A largely helical surface that mixes aromatic and aliphatic side chains with acids and bases poses a double problem: a binder must cover the greasy parts while leaving the charged ones a partner or access to water. Here the surface belonged to a post-transcriptional regulator from Erysipelotrichaceae, and the binder was a nanobody. All structures and outcomes were computed by prediction, and none was measured in an assay.

Target sequence: MNQENIVNDKDVRLALTLKTSQLKREQIKNLTYQQVVKTMKEFVWKQKTVRHVHDAINDIMSLQAATVVAYLSYCAIEKGSSMGLDKIEGVMRGDLDE

Starting nanobody: EVQLQASGGGLVQPGGSLRLSCAASGIILSINSVSWYRQAPGKQREVVATITDSGRTGYQDSVEGRFTISRDMAKNTVYLQMNSLKPEDTAVYFCNALRVRGRAAQYWGQGTQVTVSS

Backbone model:
């Protein structure tokens, strides 16, 4: 029921940390924890009721790199910046720009 | 449900051109962006170009100025015009559609091979 701060749960934070590390290691070199949290809160969970910690963890563990890239690219472009893909590309290529 | 059909790949010489097409069918009015991704053998899939429902576009630095993404609303098709092709553009190209407003969804088309070789 209560969805306000599922990301504050200790087990959920661990899952987010582990998923961030996995995606960084495998596909998105400079991905940050906050970018993963943003994708979960603003995209994956936007209109999905997450009632239980285990459901949140399942969603996090199912997150794919391409989903993160797609959402962050959309956000950057809609922010009105022609630099949107440059930022996401930098994350994927190991640039320092966030 | 949304289905994406990517096409237009082929073999070209360096400096050549190709146009990729991503035709969408199904409940397409809910789609907020369409992107082209590419994946070379042994490498990570990377975003190449994106066009949003507001008409804004974004490009990877390595293709900006050479590639142009556009949309034909009447045909529900997104195009990637690829000019001045280089061997490093060789990859399987995929189109991706994203729904952000409402319940989140992501759809992939089948890949189309682009090979740039002399």
């Amino acid at each position: 029921m209560n969805q306000e701060n599922i990301v504050n749960d200790k087990d959920v934070r661990l899952a987010l940390t582990l998923k961030t590390s996995q995606l960084k290691r495998e596909q998105i070199k400079n991905l940050t924890y906050q970018q993963v949290v943003k994708t979960m809160k603003e995209f994956v969970w936007k209109q999905k009721t997450v009632r239980h910690v285990h459901d949140a963890i399942n969603d996090i563990m199912s997150l794919q790199a391409a989903t993160v890239v797609a959402y962050l690219s959309y956000c950057a472009i809609e922010k009105g910046s022609s630099m949107g893909l440059d930022k996401i590309e930098g994350v994927m290529r190991g640039d320092l720009d966030e | 449900e949304v289905q994406l059909q990517a096409s237009g790949g082929g073999l070209v010489q360096p400096g050549g051109s190709l146009r990729l097409s991503c035709a969408a069918s199904g409940i397409i009015l809910s789609i907020n962006s369409v992107s082209w991704y590419r994946q070379a053998p042994g490498k990570q899939r990377e975003v190449v170009a994106t066009i949003t429902d507001s008409g804004r576009t974004g490009y990877q630095d390595s293709v900006e100025g050479r590639f142009t993404i556009s949309r034909d609303m009447a045909k529900n098709t997104v195009y990637l015009q690829m000019n001045s092709l280089k061997p490093e553009d060789t990859a399987v190209y995929f189109c991706n559609a994203l729904r952000v407003r409402g319940r989140a969804a992501q759809y992939w088309g089948q890949g189309t091979q682009v090979t740039v070789s002399s």

Numbering runs sequentially along each chain, not by an antibody scheme. Each round edited the reference, the best nanobody so far, in its framework-borne binding loops, CDR1 to CDR3.

## Round 1: CDR2 and CDR3

Tyr59→Asn changed a CDR2 residue that grazed the target's Leu85 and Asp86, and Gly102→Leu a CDR3 residue that grazed Lys46 and Gln47. Predicted affinity improved, and this variant became the reference.

Both new residues stayed peripheral. However, the binder's Arg101 gained a salt bridge to target Glu78, and its Arg103 a backbone hydrogen bond to Gln47, while links to target Arg93 disappeared. CDR3 may have settled better, though neither edit could be credited alone.

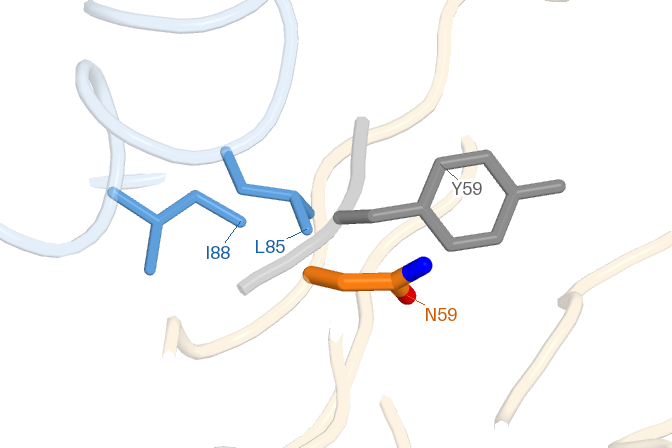
Tyr59→Asn near Leu85 and Ile88, with the old side chain gray, the new one orange and target residues blue. Each close-up shows one of several predicted models, with close polar atoms joined by dashes; the text follows the consensus of the predictions, so the two can differ.

## Round 2: an acid and an amide

Asp53→Val removed a CDR2 charge lying near the target's like-charged Glu78. Gln106→Arg replaced a CDR3 amide that packed against and hydrogen-bonded to target Thr67. The result was predicted to be a far looser binder than the reference.

No reliable pose emerged, leaving the cause open. Arginine may have been too long for the place beside Thr67.

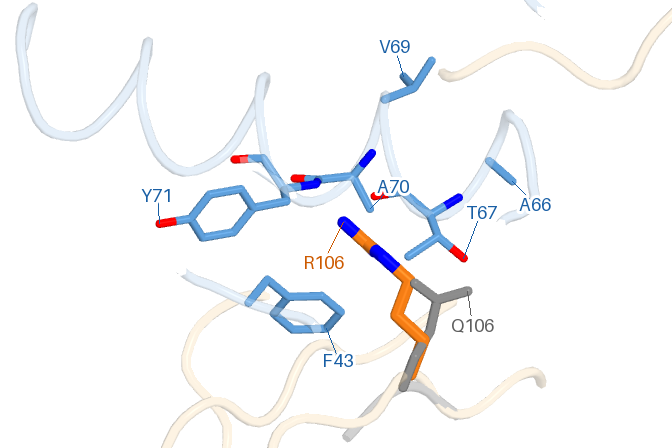
Gln106→Arg, overlaid on the earlier pose, near the target's Phe43, Ala66, Thr67 and Ala70.

## Round 3: two arginines

Arg101→Asp altered the CDR3 partner of the target's Tyr74 and Glu78. Arg103→Lys altered a residue that lay against target Lys48 and made a backbone hydrogen bond to Gln47. The modelled grip was looser than the reference's.

Asp101 only brushed target Lys46, and Lys103 only Gln47. An acid cannot replace arginine in a salt bridge with glutamate, which probably contributed.

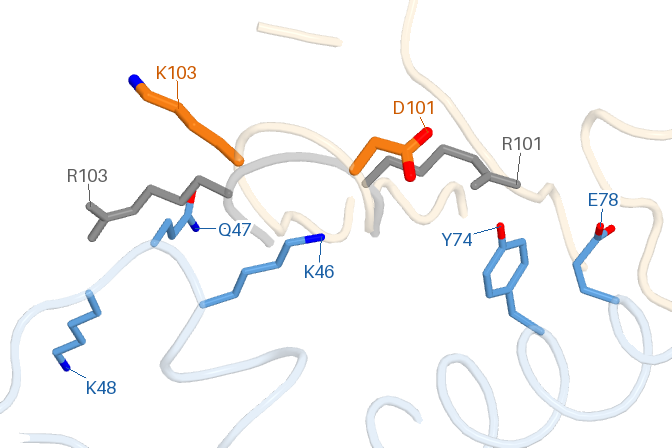
Arg101→Asp and Arg103→Lys near the target's Lys46, Gln47, Lys48, Tyr74 and Glu78.

## Round 4: two rings

Gly58→Tyr added a ring where CDR2 skimmed the target's Ile77 and Leu85, and Gln106→His changed the partner of target Thr67. Against the reference, this variant was computed to be a much weaker binder.

Its placement was too uncertain to give contacts. Either ring might have crowded the interface.

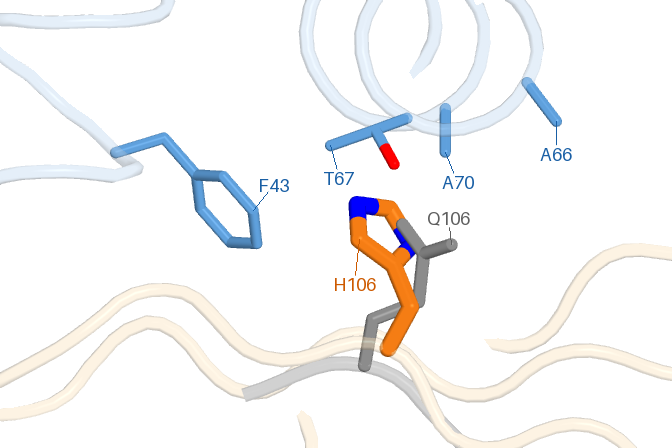
Gln106→His, overlaid on the earlier pose, near the target's Phe43, Ala66, Thr67 and Ala70.

## Round 5: CDR1 and CDR2

Ser33→Phe, Thr50→Asn and Gly58→Trp were made together. Ser33 had lightly touched the target's Tyr74, Thr50 had packed against Ile77, and Gly58 had skimmed Ile77 and Leu85. Predicted affinity declined.

Phe33 covered target Ser73, Tyr74 and Ile77, Trp58 reached Ile77, Leu85 and Glu89, and Asn50 kept Ile77. Yet the binder's framework lost contacts, including Tyr37's hydrogen bond to the backbone of target Ala70. The added bulk may have levered the framework away.

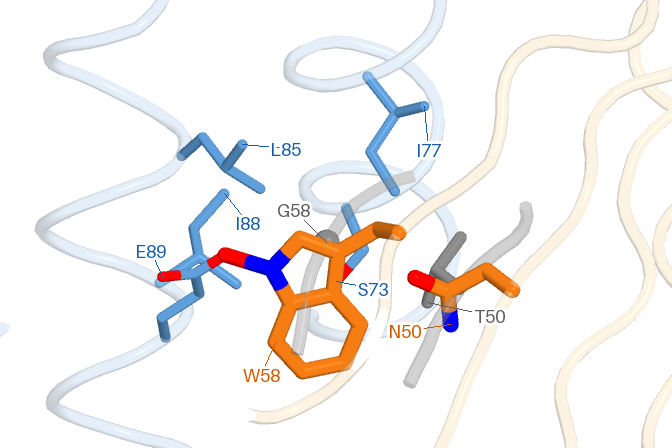
Gly58→Trp and Thr50→Asn near the target's Ser73, Ile77, Leu85 and Glu89.

## Round 6: a proline and two acids

Val100→Pro, Ala105→Glu and Gln106→Glu all fell in CDR3. Val100 had rested against the target's Phe43, Tyr71 and Tyr74, Ala105 had brushed Phe43, and Gln106 had bonded to Thr67. The resulting nanobody was expected to bind more loosely than the reference.

Pro100 retained only Tyr74, Glu105 stayed marginal, and Glu106 preserved the Thr67 contacts. Reduced aromatic packing or the adjacent negative charges could have been responsible.

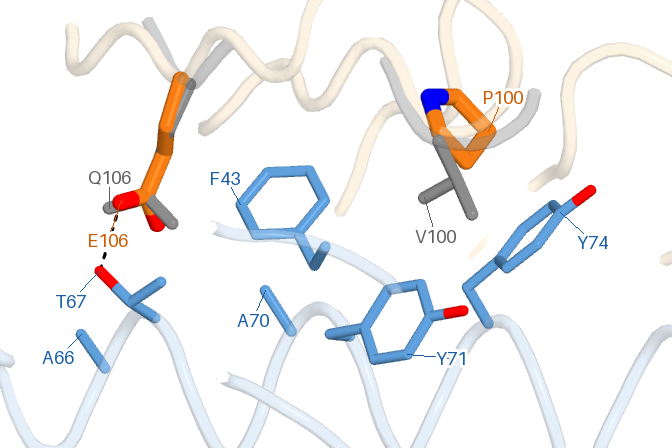
Val100→Pro and Gln106→Glu near the target's Phe43, Thr67, Tyr71 and Tyr74.

## Round 7: aromatics in CDR3

Val100→Tyr enlarged the residue facing the target's Phe43, Tyr71 and Tyr74, and Gln106→His again changed the partner of Thr67. With these edits, the predicted grip loosened greatly.

Tyr100 added target Lys46 to its contacts, and His106 added Ala66 while keeping the hydrogen bond. The binder's Tyr37, Gln44 and Arg56 lost contacts, however, suggesting that the rings fitted at the expense of the wider interface.

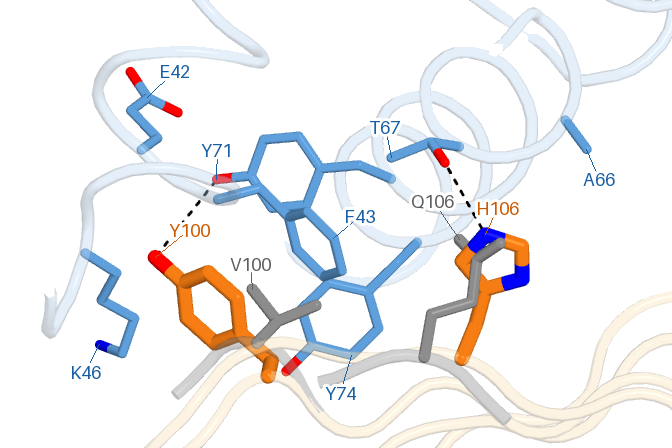
Val100→Tyr and Gln106→His near the target's Phe43, Lys46, Thr67, Tyr71 and Tyr74.

## Round 8: one larger, one smaller

Arg99→Trp replaced a CDR3 residue at the fringe of the target's Phe43, and Gln106→Ser shortened the partner of Thr67. The variant was modelled as a far weaker binder than the reference.

Trp99 found no new packing, and the framework lost contacts. Ser106, apparently too short, no longer hydrogen-bonded to Thr67.

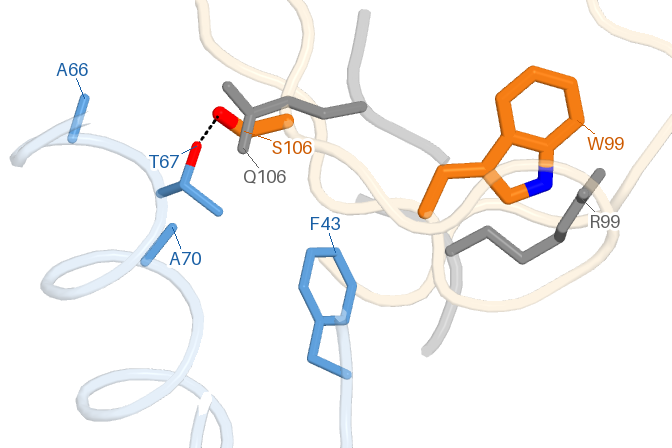
Gln106→Ser and Arg99→Trp near the target's Phe43, Ala66, Thr67 and Ala70.

## Round 9: neighbours in CDR3

Arg99→Trp returned, again at the edge of the target's Phe43, with Val100→Ile at the position contacting Phe43, Tyr71 and Tyr74. Computed affinity fell below the reference's.

Ile100 kept valine's partners and Trp99 remained peripheral, but the binder's Arg101 lost its salt bridge and Tyr37 its hydrogen bond. Tryptophan, present in this decline and the previous one, may have disturbed the loop.

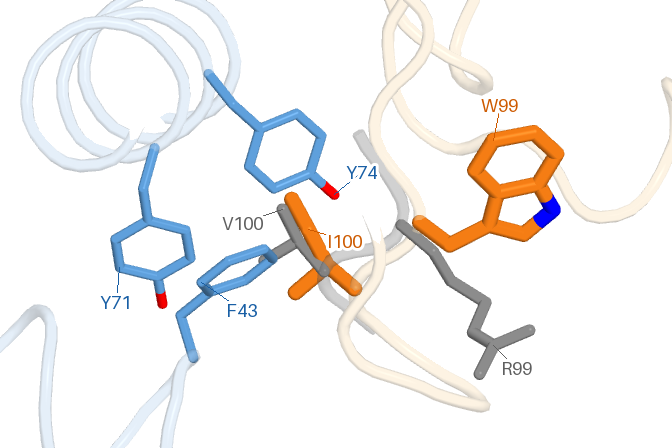
Val100→Ile and Arg99→Trp near the target's Phe43, Tyr71 and Tyr74.

## Round 10: small residues in CDR2

Ser54→Pro removed a hydroxyl that hydrogen-bonded to the target's Glu78, while Gly58→Ser added one near Ile77 and Leu85. The product was predicted to be a looser binder than the reference.

Ser58 packed against both residues. Pro54 lay against Glu78 but could not donate a hydrogen bond, and the binder's Arg101 also lost its bridge. Stripping partners from this carboxylate was a likely cost.

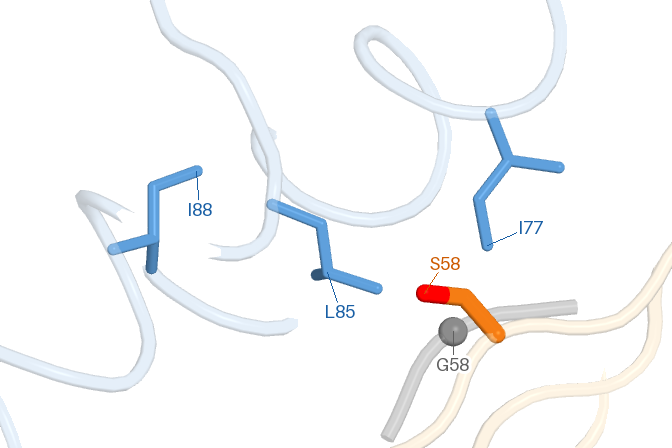
Gly58→Ser near the target's Ile77, Leu85 and Ile88.

## Round 11: beside Ile77

Thr50→Phe and Arg56→Gly changed two CDR2 residues that packed against the target's Ile77, with Arg56 also forming a salt bridge to Glu78. The expected grip was far looser than the reference's.

Phe50 spread across target Ala70, Ser73, Tyr74 and Ile77, but Gly56 offered no charge, and the binder's Arg101 lost its hydrogen bond to Tyr74. Extra hydrophobic contact apparently could not repay the polar losses.

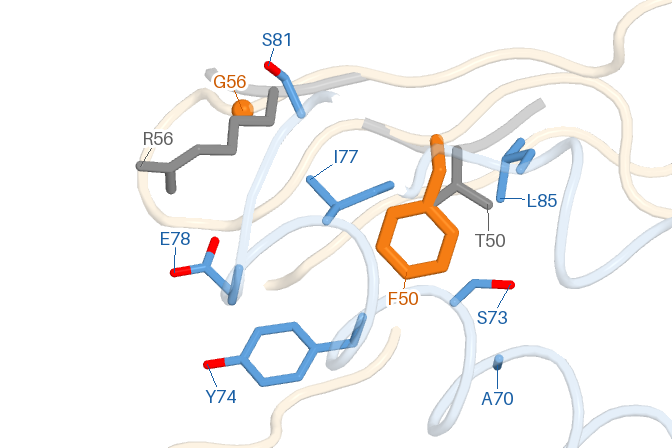
Thr50→Phe and Arg56→Gly near the target's Ala70, Tyr74, Ile77 and Glu78.

## Round 12: the middle of CDR3

Val100→Pro, facing the target's Phe43, Tyr71 and Tyr74, was paired with Leu102→Asp, where leucine had grazed Lys46 and Gln47. Set against the reference, this was a weaker predicted binder.

Pro100 again held only Tyr74. Asp102 formed no salt bridge with Lys46, and the binder's Arg103 lost its backbone bond to Gln47. Either edit might have shifted the loop.

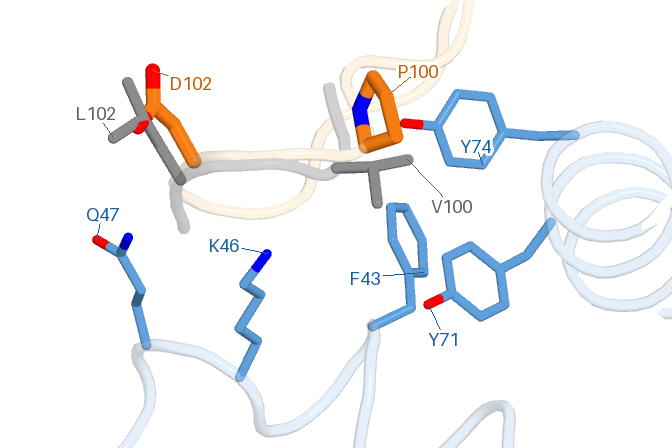
Val100→Pro and Leu102→Asp near the target's Phe43, Lys46, Gln47 and Tyr74.

## Round 13: along CDR3

Leu98→Ile was combined with Val100→Pro and Gln106→Glu. Leu98 had packed against the target's Phe43, Ala70 and Tyr71, Val100 against Phe43, Tyr71 and Tyr74, and Gln106 had bonded to Thr67. Predicted affinity rose, and this variant became the reference.

Ile98 and Glu106 kept their predecessors' partners, while Pro100 held Tyr74. The binder's Ala104 gained target Val44 and Arg56 shifted its packing toward Glu78, while Asn32 left Tyr74. Compared with round 6, this design had Ile98 and retained Ala105, so either could explain the reversal. Branched isoleucine beside a proline-constrained stretch may have steadied the loop.

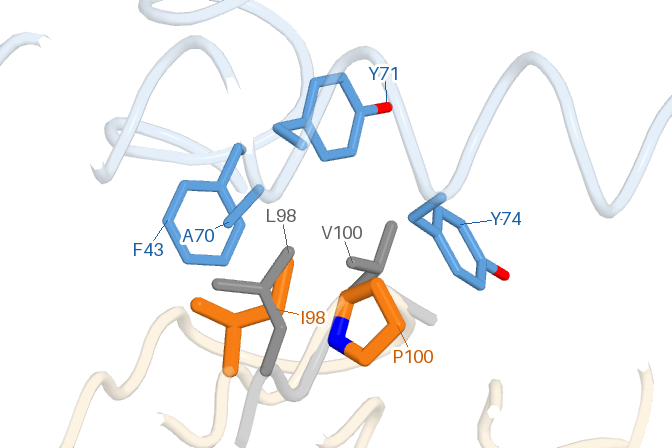
Leu98→Ile and Val100→Pro near the target's Phe43, Ala70, Tyr71 and Tyr74.

## Round 14: CDR1

Ile28→Asp and Asn32→Phe changed two residues that had no persistent contact with the target. The result was computed to be a tighter binder, and it became the reference.

Neither new residue made a lasting contact either, so the contacts did not explain the gain.

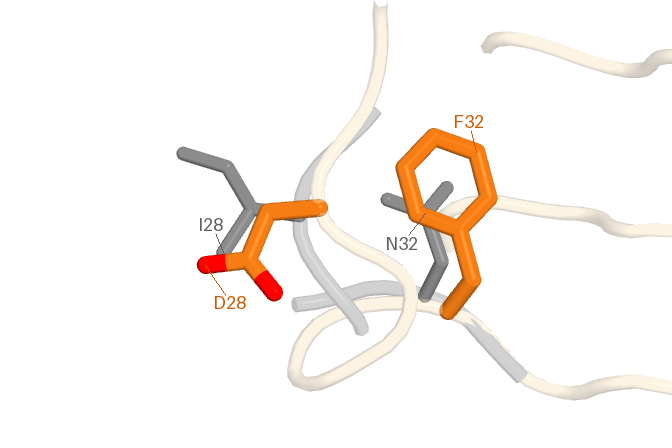
Ile28→Asp and Asn32→Phe, with no target residue close enough to be drawn.

## Round 15: two charges

Asp53→Asn neutralized the acid near the target's Glu78, and Arg101→Tyr replaced the residue bonded to Tyr74 and Glu78. The modelled grip became far looser than the reference's.

Asn53 only brushed those two residues, and Tyr101 packed against Tyr74 without either polar bond. As in round 3, losing arginine was the plausible cause, outweighing any relief of repulsion.

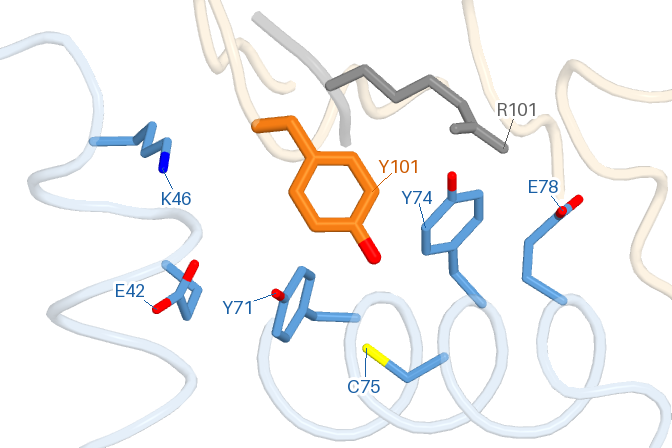
Arg101→Tyr near the target's Lys46, Tyr71, Tyr74 and Glu78.

## Round 16: two tyrosines

Ser54→Tyr and Arg56→Tyr replaced CDR2 residues that both hydrogen-bonded to the target's Glu78, Arg56 to its backbone. Against the reference, the variant was predicted to be a much weaker binder.

No dependable pose was found. Two large rings probably could not reproduce the polar arrangement around Glu78.

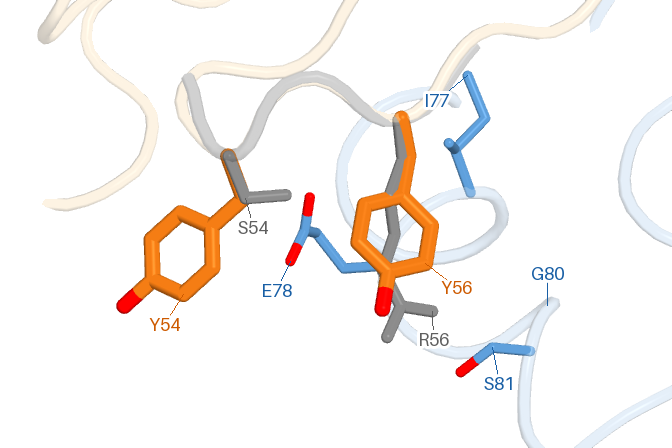
Arg56→Tyr and Ser54→Tyr, overlaid on the earlier pose, near the target's Ile77, Glu78 and Gly80.

## The resulting design and its site

The best design came from round 14 and carried Ile28→Asp, Asn32→Phe, Tyr59→Asn, Leu98→Ile, Val100→Pro, Gly102→Leu and Gln106→Glu. Its interface was confidently modelled, and its predicted binding was far better than the starting nanobody's.

Final sequence: EVQLQASGGGLVQPGGSLRLSCAASGIDLSIFSVSWYRQAPGKQREVVATITDSGRTGNQDSVEGRFTISRDMAKNTVYLQMNSLKPEDTAVYFCNAIRPRLRAAEYWGQGTQVTVSS

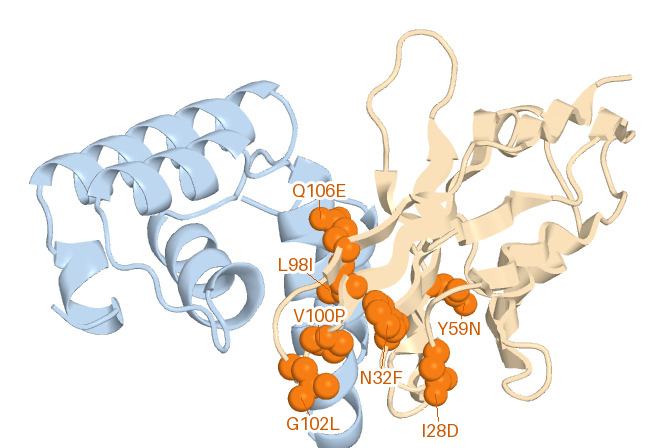
The final complex, with the target pale blue, the binder pale orange and side chains that differ from the start as orange spheres.

The predictions favored surrounding the target's Glu78 with hydrogen-bond donors and positive charge, supplied by the binder's Thr52, Ser54, Arg56 and Arg101. They favored compact nonpolar residues, Ile98, Pro100 and Ala104, against the target's Phe43, Tyr71 and Tyr74, although proline improved the prediction only alongside Ile98. Target Thr67 was best met by glutamine or glutamate at binder position 106, and target Ile77 by the small Thr50. In the framework, Tyr37, Gln44, Val47 and Trp108 completed the interface.

The predictions disfavored combinations that removed partners of Glu78, put arginine, histidine or serine at binder position 106, or placed large aromatics at 33, 50, 54, 56, 58 or 99 to 101. Because edits always came in groups, these preferences remained inferences, but added bulk repeatedly made new local contacts while established ones were lost elsewhere.